Designing a minibinder against ClpS

The target is the ATP-dependent Clp protease adapter protein ClpS: MSQFDHQHLSDTEEKQELKPPSMYKVIINNDDYTPMDFVIEVLMRFFKMDQERATDTMLQVHYKGKAVCGVYSAEIAETKVVQVNQYARENQHPLLCTMEQE

The starting design is an 86-residue minibinder: NRRQQRIEQEQQFMIEYIQEYKEKLRRLEEALRNSTSKTEKKRLKIKIKILRRRERLDTGFLMNMMIKNGNSREKLMAIFAALLSQ

Co-folded model of the target and the binder:
């Protein structure tokens, strides 16, 4: 006489995957009309770059068409984009700041 | 020699910048000559004015930066004059 245990499939815990927080690149894009010194001012003021780093980043914008200025949470990235674009328009420059998910 | 390499790289960047500016200006001036629309002509004249203003500001900024980084003012002035006289 044998007892058959119904083979209970192992308890399957629902896997909860930890999702890393979404991070966003904040990007300055090149154009033909925004002066170099204004781009440097934006980089120093809104992205806390020193003069040397801001100059190198501005040159990257010129040569490569764009540069990443920082990586932030969605809320901070959105704030940076709005502030930079508003500042550029107040100063009559078409400089475009954008964001994209990392 | 790292300083001399940076000086040479900065001079090359200035040369390329002025060449790029001259080509952009040439294209806008050609488009202006070929345009038959008064609205488009006005838009092109504004673009040319803005491009020339940007070049003046950028040239001043670049010369000051390059002099601060050790370039000879006399040599930079000669390079700039030669490029614009073409």
């Amino acid at each position: 006489m044998s007892q058959f245990d119904h083979q209970h499939l192992s308890d399957t815990e629902e896997k909860q995957e930890l999702k890393p927080p979404s991070m966003y690149k904040v990007i300055i894009n090149n154009d033909d009309y925004t002066p170099m010194d204004f781009v440097i001012e934006v980089l120093m003021r809104f992205f806390k770059m020193d003069q040397e780093r801001a100059t190198d980043t501005m040159l990257q914008v010129h040569y490569k068409g764009k540069a990443v200025c920082g990586v932030y949470s969605a809320e901070i990235a959105e704030t940076k984009v709005v502030q930079v674009n508003q500042y550029a328009r107040e100063n009559q420059h078409p400089l475009l700041c954008t964001m994209e998910q990392e | 020699n790292r300083r001399q390499q940076r000086i040479e790289q900065e001079q090359q960047f200035m040369i390329e910048y002025i060449q790029e500016y001259k080509e952009k200006l040439r294209r806008l001036e050609e488009a202006l000559r070929n345009s038959t629309s008064k609205t488009e002509k006005k838009r092109l004249k504004i673009k040319i004015k803005i491009l020339r203003r940007r070049e003046r500001l950028d040239t001043g900024f670049l010369m000051n930066m390059m002099i601060k980084n050790g370039n000879s003012r006399e040599k930079l002035m000669a390079i700039f004059a030669a490029l614009l006289s073409q």

The site on the target combines a loop, Asp31 to Pro35, with helical residues including Met36, Ile40, Leu59, His62 and Tyr63. The binder's first helix reaches from target Tyr63 and His62 to Asp32, while its second lies along the loop and across target Met36. Below, residues belong to the binder unless marked as the target's.

All structures and outcomes here are computed rather than measured, with each effect judged by comparing predicted interfaces. Every variant is built from, and compared with, the best design so far, called the reference.

In the first helix, Glu20 hydrogen-bonds to target His62, and Lys24 forms a salt bridge with target Asp32. Is p.Glu20Met + p.Lys24Ile harmful or helpful to the complex? Very harmful, the prediction says, and no reliable binding arrangement emerges. Neither hydrophobic replacement can reproduce the original polar interaction, which probably explains the loss.

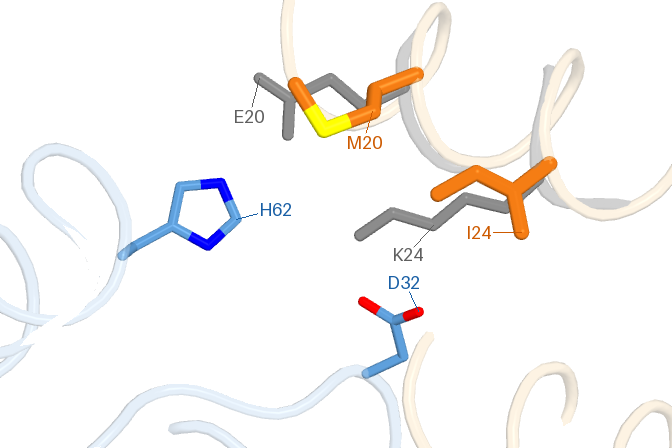
The p.Glu20Met + p.Lys24Ile variant overlaid on the reference pose, with old side chains gray, new ones orange, and target Asp32 and His62 blue. Dashes in these pictures mark polar contacts in a single prediction; the description keeps to bonds found in a majority of the models.

If we swap in p.Glu20His + p.Lys24Glu, keeping both partners of target His62 and Asp32 polar, does the binder hold on any differently? Yes, it is predicted to lose much of its hold, and its placement becomes uncertain. Polarity alone seems insufficient, and Glu24 may repel the target's aspartate.

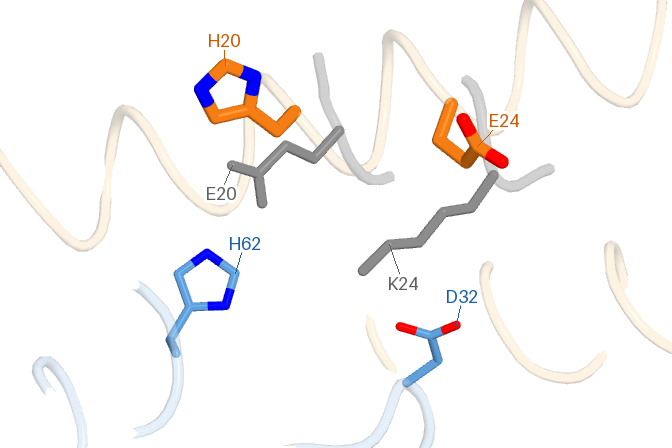
The p.Glu20His + p.Lys24Glu mutations beside target Asp32 and His62.

Arg54, in the second helix, hydrogen-bonds to the backbone of target Asp31, Asp32 and Thr34 and rests against target Asp32, Tyr33 and Thr34. Which better describes p.Arg54Lys, a stronger binder than the reference or a weaker one? A much stronger one in the prediction, and it becomes the reference. Lys54 keeps the packing without those hydrogen bonds, and Leu51 now meets target Tyr33. The slimmer side chain may let the helix settle better against the loop.

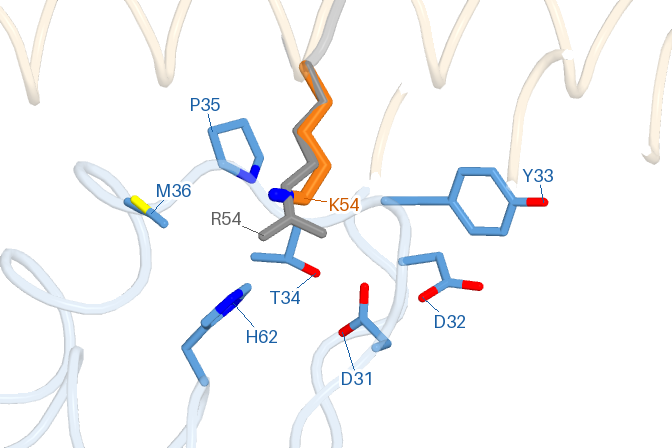
The p.Arg54Lys mutation with target Asp31 through Met36 and His62.

Further along that helix, Leu57 touches target Pro35, while Asp58 lies against target Met36 and hydrogen-bonds to its backbone. Does p.Leu57Tyr + p.Asp58Met leave binding intact? No, predicted binding is severely impaired, with no dependable pose. Methionine cannot replace the carboxylate's hydrogen bond, and tyrosine may crowd the proline, so either could be responsible.

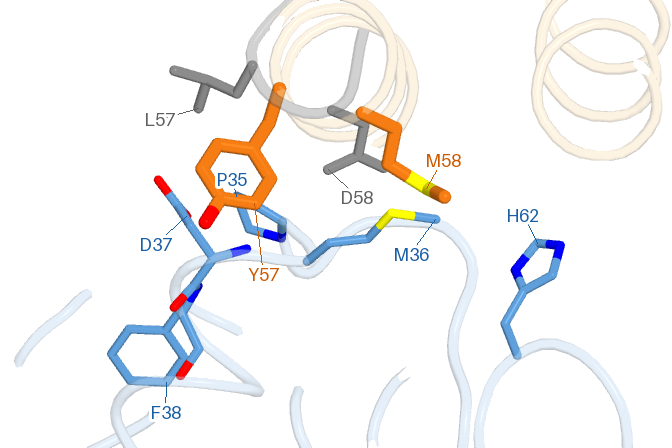
The p.Leu57Tyr + p.Asp58Met variant overlaid on the reference pose, near target Pro35 and Met36.

Met65, late in the second helix, only grazes target Thr55. How does p.Met65Lys alter the way the binder recognises the target? Predicted recognition is essentially unchanged, and the reference stays. Lys65 makes fuller contact with target Thr55, but contact at this edge apparently adds little.

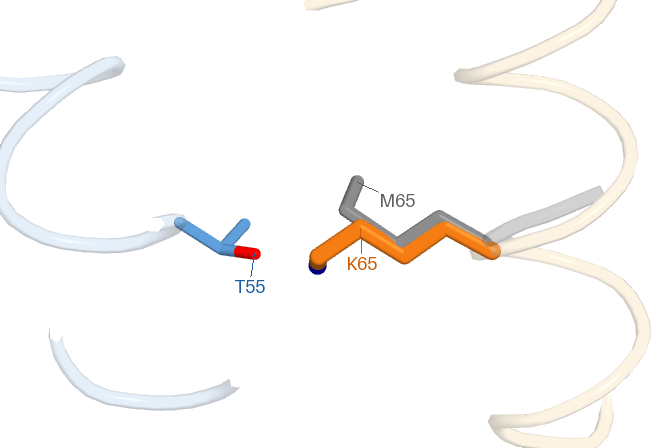
The p.Met65Lys mutation beside target Thr55.

Leu28 in the first helix brushes target Tyr33, and Leu62 in the second sits against target Met36. Should we expect p.Leu28Ile + p.Leu62Tyr to keep, gain or lose binding? It is predicted to lose a great deal. Ile28 has no lasting contact, and Tyr62 hardly reaches target Leu59. Lys47 and Leu51 leave target Tyr33, Phe61 trades target Met36 for Asp37, and Met65 meets target Thr55. The bulky tyrosine may unseat the helix, though its effect is not isolated.

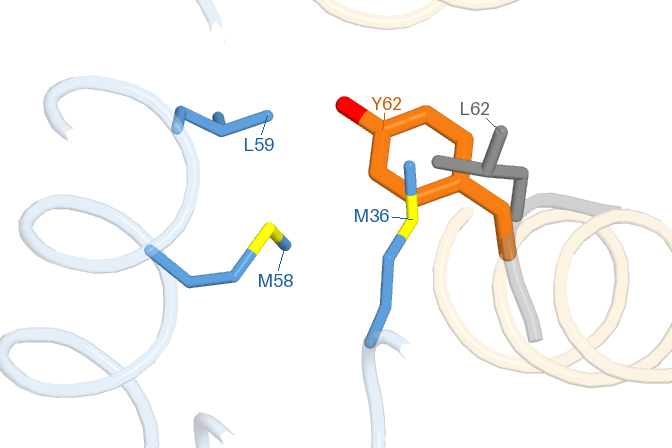
The p.Leu62Tyr mutation with target Met36, Met58 and Leu59.

Now consider Glu20, the hydrogen-bond partner of target His62, alone. Is p.Glu20Arg harmful or helpful? It is predicted to be very harmful. Arg20 finds no stable partner and the binder shifts, parting Phe13 from target His62 and Tyr63, and Leu62 from target Met36. Lys54 gains a hydrogen bond to the target Thr34 backbone, and Glu10 reaches target Leu59 but also nears the like-charged target Asp56. A long, positive side chain seems poorly suited to position 20.

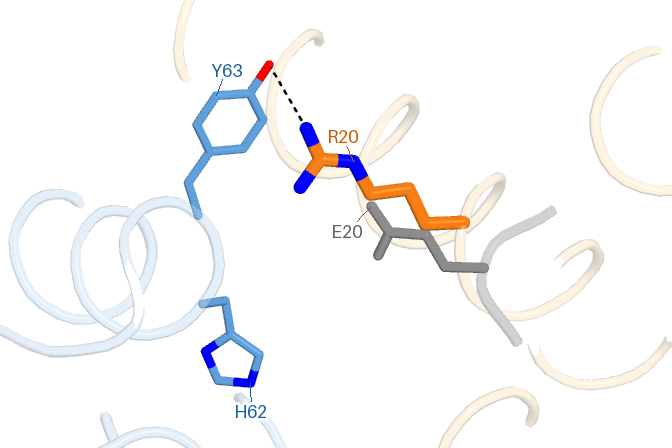
The p.Glu20Arg mutation near target His62 and Tyr63.

Lys24 pairs with target Asp32, while Arg53 in the second helix skims target His93. With p.Lys24Leu + p.Arg53Leu, does the binder hold on any differently? Yes, its modelled hold is far weaker. Leu24 still touches target Asp32, Leu53 has no regular partner, and Lys54 adds contact with target Pro35. The missing salt bridge is the likeliest cause, although both mutations remove a positive charge.

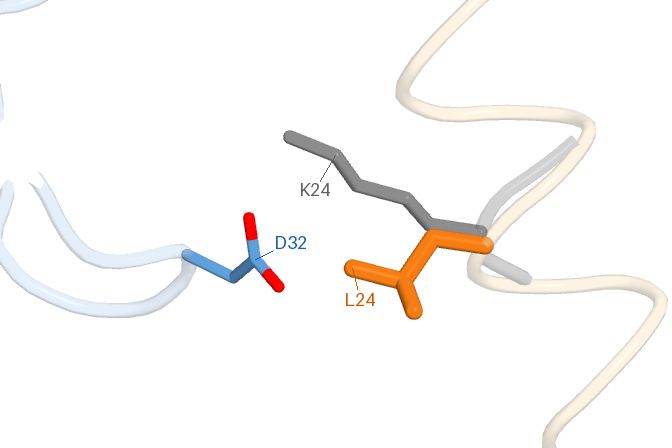
The p.Lys24Leu mutation beside target Asp32.

In the second helix, Lys41 has no persistent target contact, and Ile50 leans on target Tyr33. Is p.Lys41Arg + p.Ile50Thr a stronger binder than the reference, or a weaker one? Neither; it is predicted to bind about equally and is not kept. Thr50 still meets the tyrosine, suggesting that a smaller branched side chain can serve here.

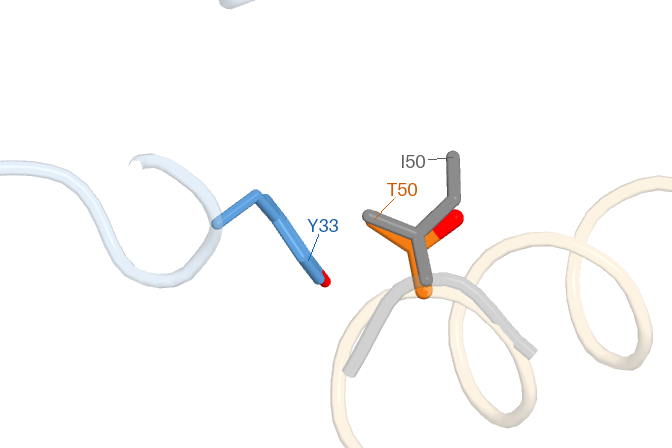
The p.Ile50Thr mutation beside target Tyr33.

Asp58 and Leu62 both touch target Met36, with the aspartate also bonding to its backbone. Does p.Asp58Leu + p.Leu62Ile leave binding intact? No, computed binding falls sharply, and the binder cannot be placed with confidence. Leucine resembles aspartate in shape, but its side chain cannot accept a hydrogen bond, making position 58 the main suspect.

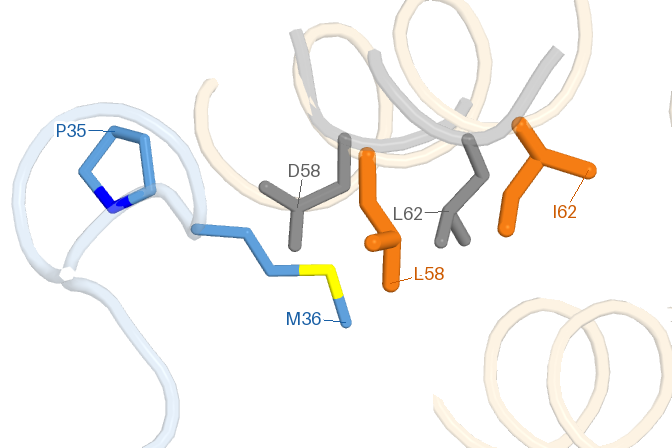
The p.Asp58Leu + p.Leu62Ile variant overlaid on the reference pose, near target Pro35 and Met36.

Phe13, in the first helix, nestles among target Met36, Leu59, His62 and Tyr63. Lys22 has no regular target partner, and Lys47 touches target Tyr33. How does p.Phe13Leu + p.Lys22Gln + p.Lys47Ile alter recognition? Predicted recognition worsens greatly. Leu13 retains only target Leu59 and Tyr63, Ile47 stays on target Tyr33, and Lys54 picks up target Pro35. Reduced packing or the removal of two positive charges could contribute.

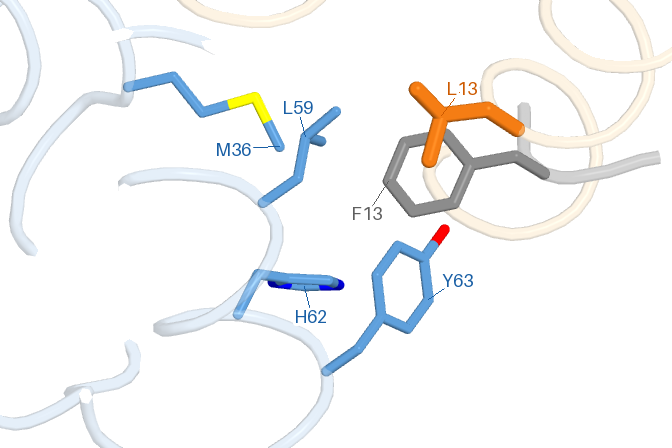
The p.Phe13Leu mutation among target Met36, Leu59, His62 and Tyr63.

Ile15 in the first helix makes no sustained target contact, whereas Phe61 in the second covers target Met36 and Ile40. Would you expect p.Ile15Thr + p.Phe61Leu to keep, gain or lose binding? It is predicted to gain, and both mutations enter the reference. Leu61 touches target Met36, and Lys54 gains a hydrogen bond to the target Thr34 backbone. A smaller residue at 61 may seat the helix better, although Thr15 could also matter.

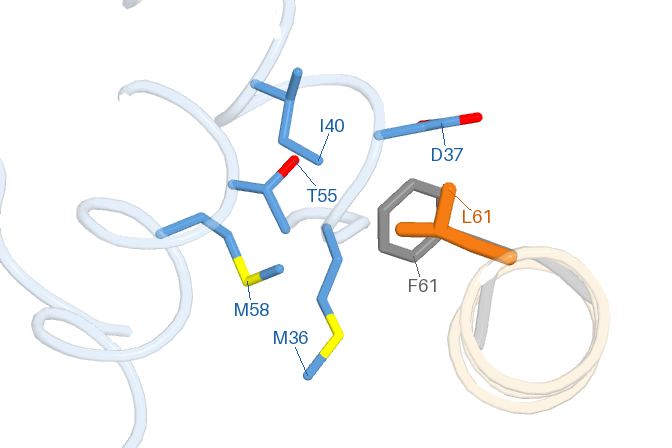
The p.Phe61Leu mutation with target Met36, Asp37, Ile40, Thr55 and Met58.

Phe13 still contacts target Met36, Leu59, His62 and Tyr63, and Leu28 just reaches target Tyr33. Is p.Phe13Ile + p.Leu28Met harmful or helpful? Harmful, according to the prediction. Ile13 keeps only target Tyr63, adding a hydrogen bond to it from its own backbone. Met28 settles against target Tyr33 as Leu51 leaves it. The new contacts apparently do not repay the lost ones.

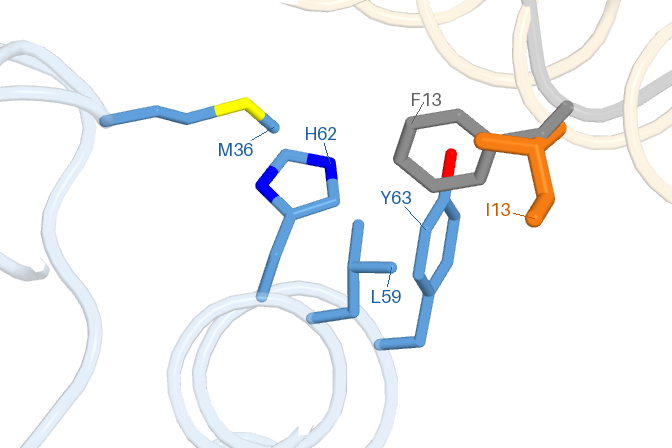
The p.Phe13Ile mutation among target Met36, Leu59, His62 and Tyr63.

Glu8, early in the first helix, lies away from the target. If we swap in p.Glu8Gln, does the binder hold on any differently? Not really; the predicted hold is much as before, and the reference stays. Gln8 is also out of reach, which probably explains why the charge matters so little.

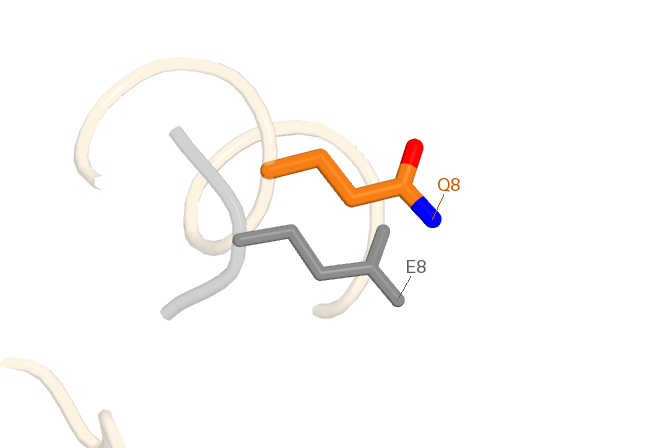
The p.Glu8Gln mutation, with no target residue near enough to draw.

Leu62 rests on target Met36. Does p.Leu62Ile alone make a stronger binder or a weaker one? Neither; modelled binding is about equal, and Leu62 is retained. Ile62 loses steady contact with the target, so that contact appears dispensable. This adds to the suspicion that losing Asp58 drove the result of p.Asp58Leu + p.Leu62Ile, although the reference has since changed.

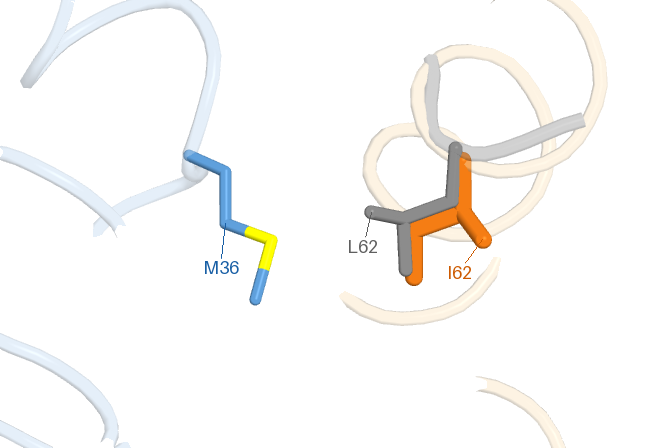
The p.Leu62Ile mutation near target Met36.

Glu16 in the first helix grazes target Tyr63, Lys47 touches target Tyr33, and Asp58 bonds to the target Met36 backbone. Does p.Glu16Tyr + p.Lys47Asp + p.Asp58Glu leave binding intact? No, it is predicted to be badly impaired, and no trustworthy pose remains. Glutamate may be too long for the backbone bond, but the new ring at 16 or the reversed charge at 47 could also be responsible.

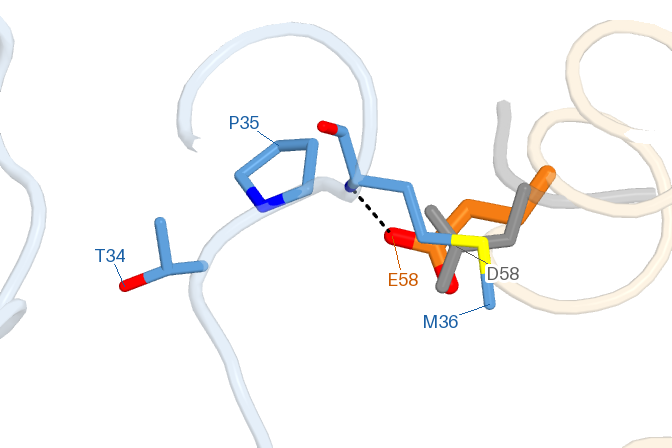
The p.Asp58Glu mutation with target Thr34, Pro35 and Met36.

Glu20 and Lys24 still engage target His62 and Asp32, while Arg53 now has no lasting contact. How does p.Glu20Leu + p.Lys24Trp + p.Arg53His alter recognition? It becomes far worse in the prediction, leaving the binder's position unresolved. Losing the hydrogen bond and salt bridge together is again a plausible cause.

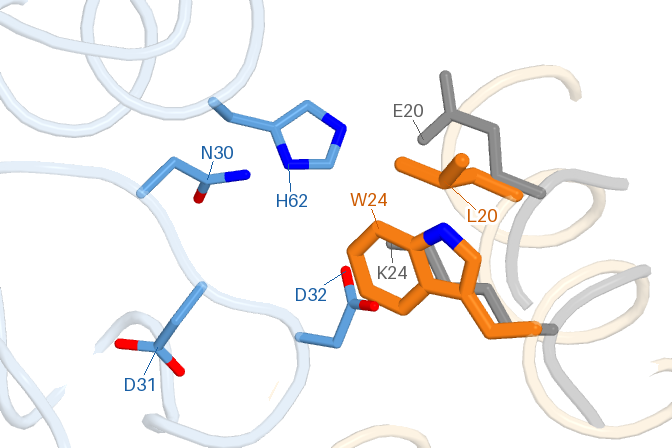
The p.Glu20Leu + p.Lys24Trp mutations overlaid on the reference pose, near target Asn30, Asp31, Asp32 and His62.

Phe13 sits among target Met36, Leu59, His62 and Tyr63, Glu20 bonds to target His62, and Phe80 in the third helix has no regular target contact. Is p.Phe13Leu + p.Glu20Asp + p.Phe80Met expected to keep, gain or lose binding? It is expected to gain, and all three mutations are carried forward. Leu13 lies against target Tyr63 and hydrogen-bonds to it through its own backbone. Asp20 keeps the negative charge but scarcely reaches target His62, and Met80 stays off the interface. These contacts do not readily explain the gain, and Leu13 also appeared in a much poorer variant.

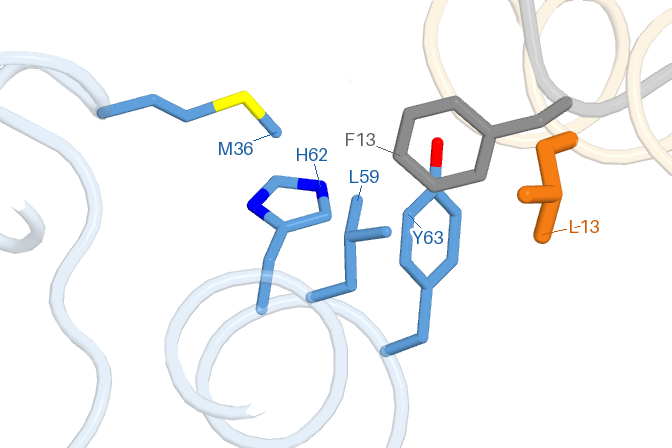
The p.Phe13Leu mutation with target Met36, Leu59, His62 and Tyr63.

Ile50 touches target Tyr33 and Leu57 touches target Pro35. Between them, Lys54 lies along target Asp32 to Thr34, bonding to the threonine's backbone. Is p.Ile50Tyr + p.Lys54Asp + p.Leu57Ala harmful or helpful? It is predicted to be very harmful, with no convincing bound arrangement. Asp54 may be repelled by the acidic loop, Ala57 offers little packing, and Tyr50 may be too large.

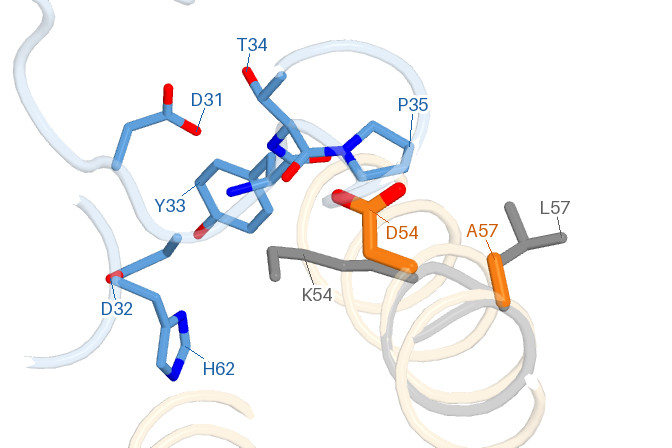
The p.Lys54Asp + p.Leu57Ala mutations overlaid on the reference pose, near target Asp31 through Pro35 and His62.

The best design overall carries p.Phe13Leu + p.Ile15Thr + p.Glu20Asp + p.Arg54Lys + p.Phe61Leu + p.Phe80Met. Its interface is confidently modelled, and it is predicted to bind far better than the starting design.

Its sequence is: NRRQQRIEQEQQLMTEYIQDYKEKLRRLEEALRNSTSKTEKKRLKIKIKILRRKERLDTGLLMNMMIKNGNSREKLMAIMAALLSQ

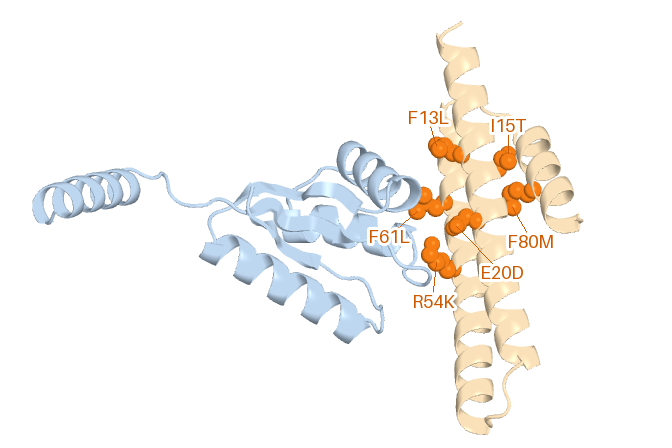
The final complex, with the target pale blue, the binder pale orange, and side chains that differ from the start as orange spheres.

Against ClpS, the predictions favor a helix fitted closely along the target's Asp31 to Pro35 loop. Lysine in place of arginine at 54 is the only improvement traced to a single mutation. Lys47, Ile50 and Leu51 gather around target Tyr33, with threonine apparently tolerated at 50, and Leu57 covers target Pro35. Asp58 bonds to the target Met36 backbone, and every variant replacing it fares far worse, even with glutamate, though each also carries other mutations.

On the first helix, the predictions favor lysine at 24 opposite target Asp32 and an acidic residue at 20 near target His62, where a steady hydrogen bond appears optional. Tyr17 contacts target Met36 and His62 but is untested. Leucine can serve at 13 against target Tyr63, depending on the accompanying changes, and medium-sized aliphatic residues suit 61 and 62 near target Met36.

The predictions argue against arginine at 20 and, less directly, against hydrophobic replacements at 20, 24 or 58, acids at 24 or 54 facing the acidic loop, and tyrosine at 57 or 62. The changes tried at 8, 41 and 65 make little difference. Overall, they favor suitable charge and modest side-chain size at the centre of the site over simply adding contacts.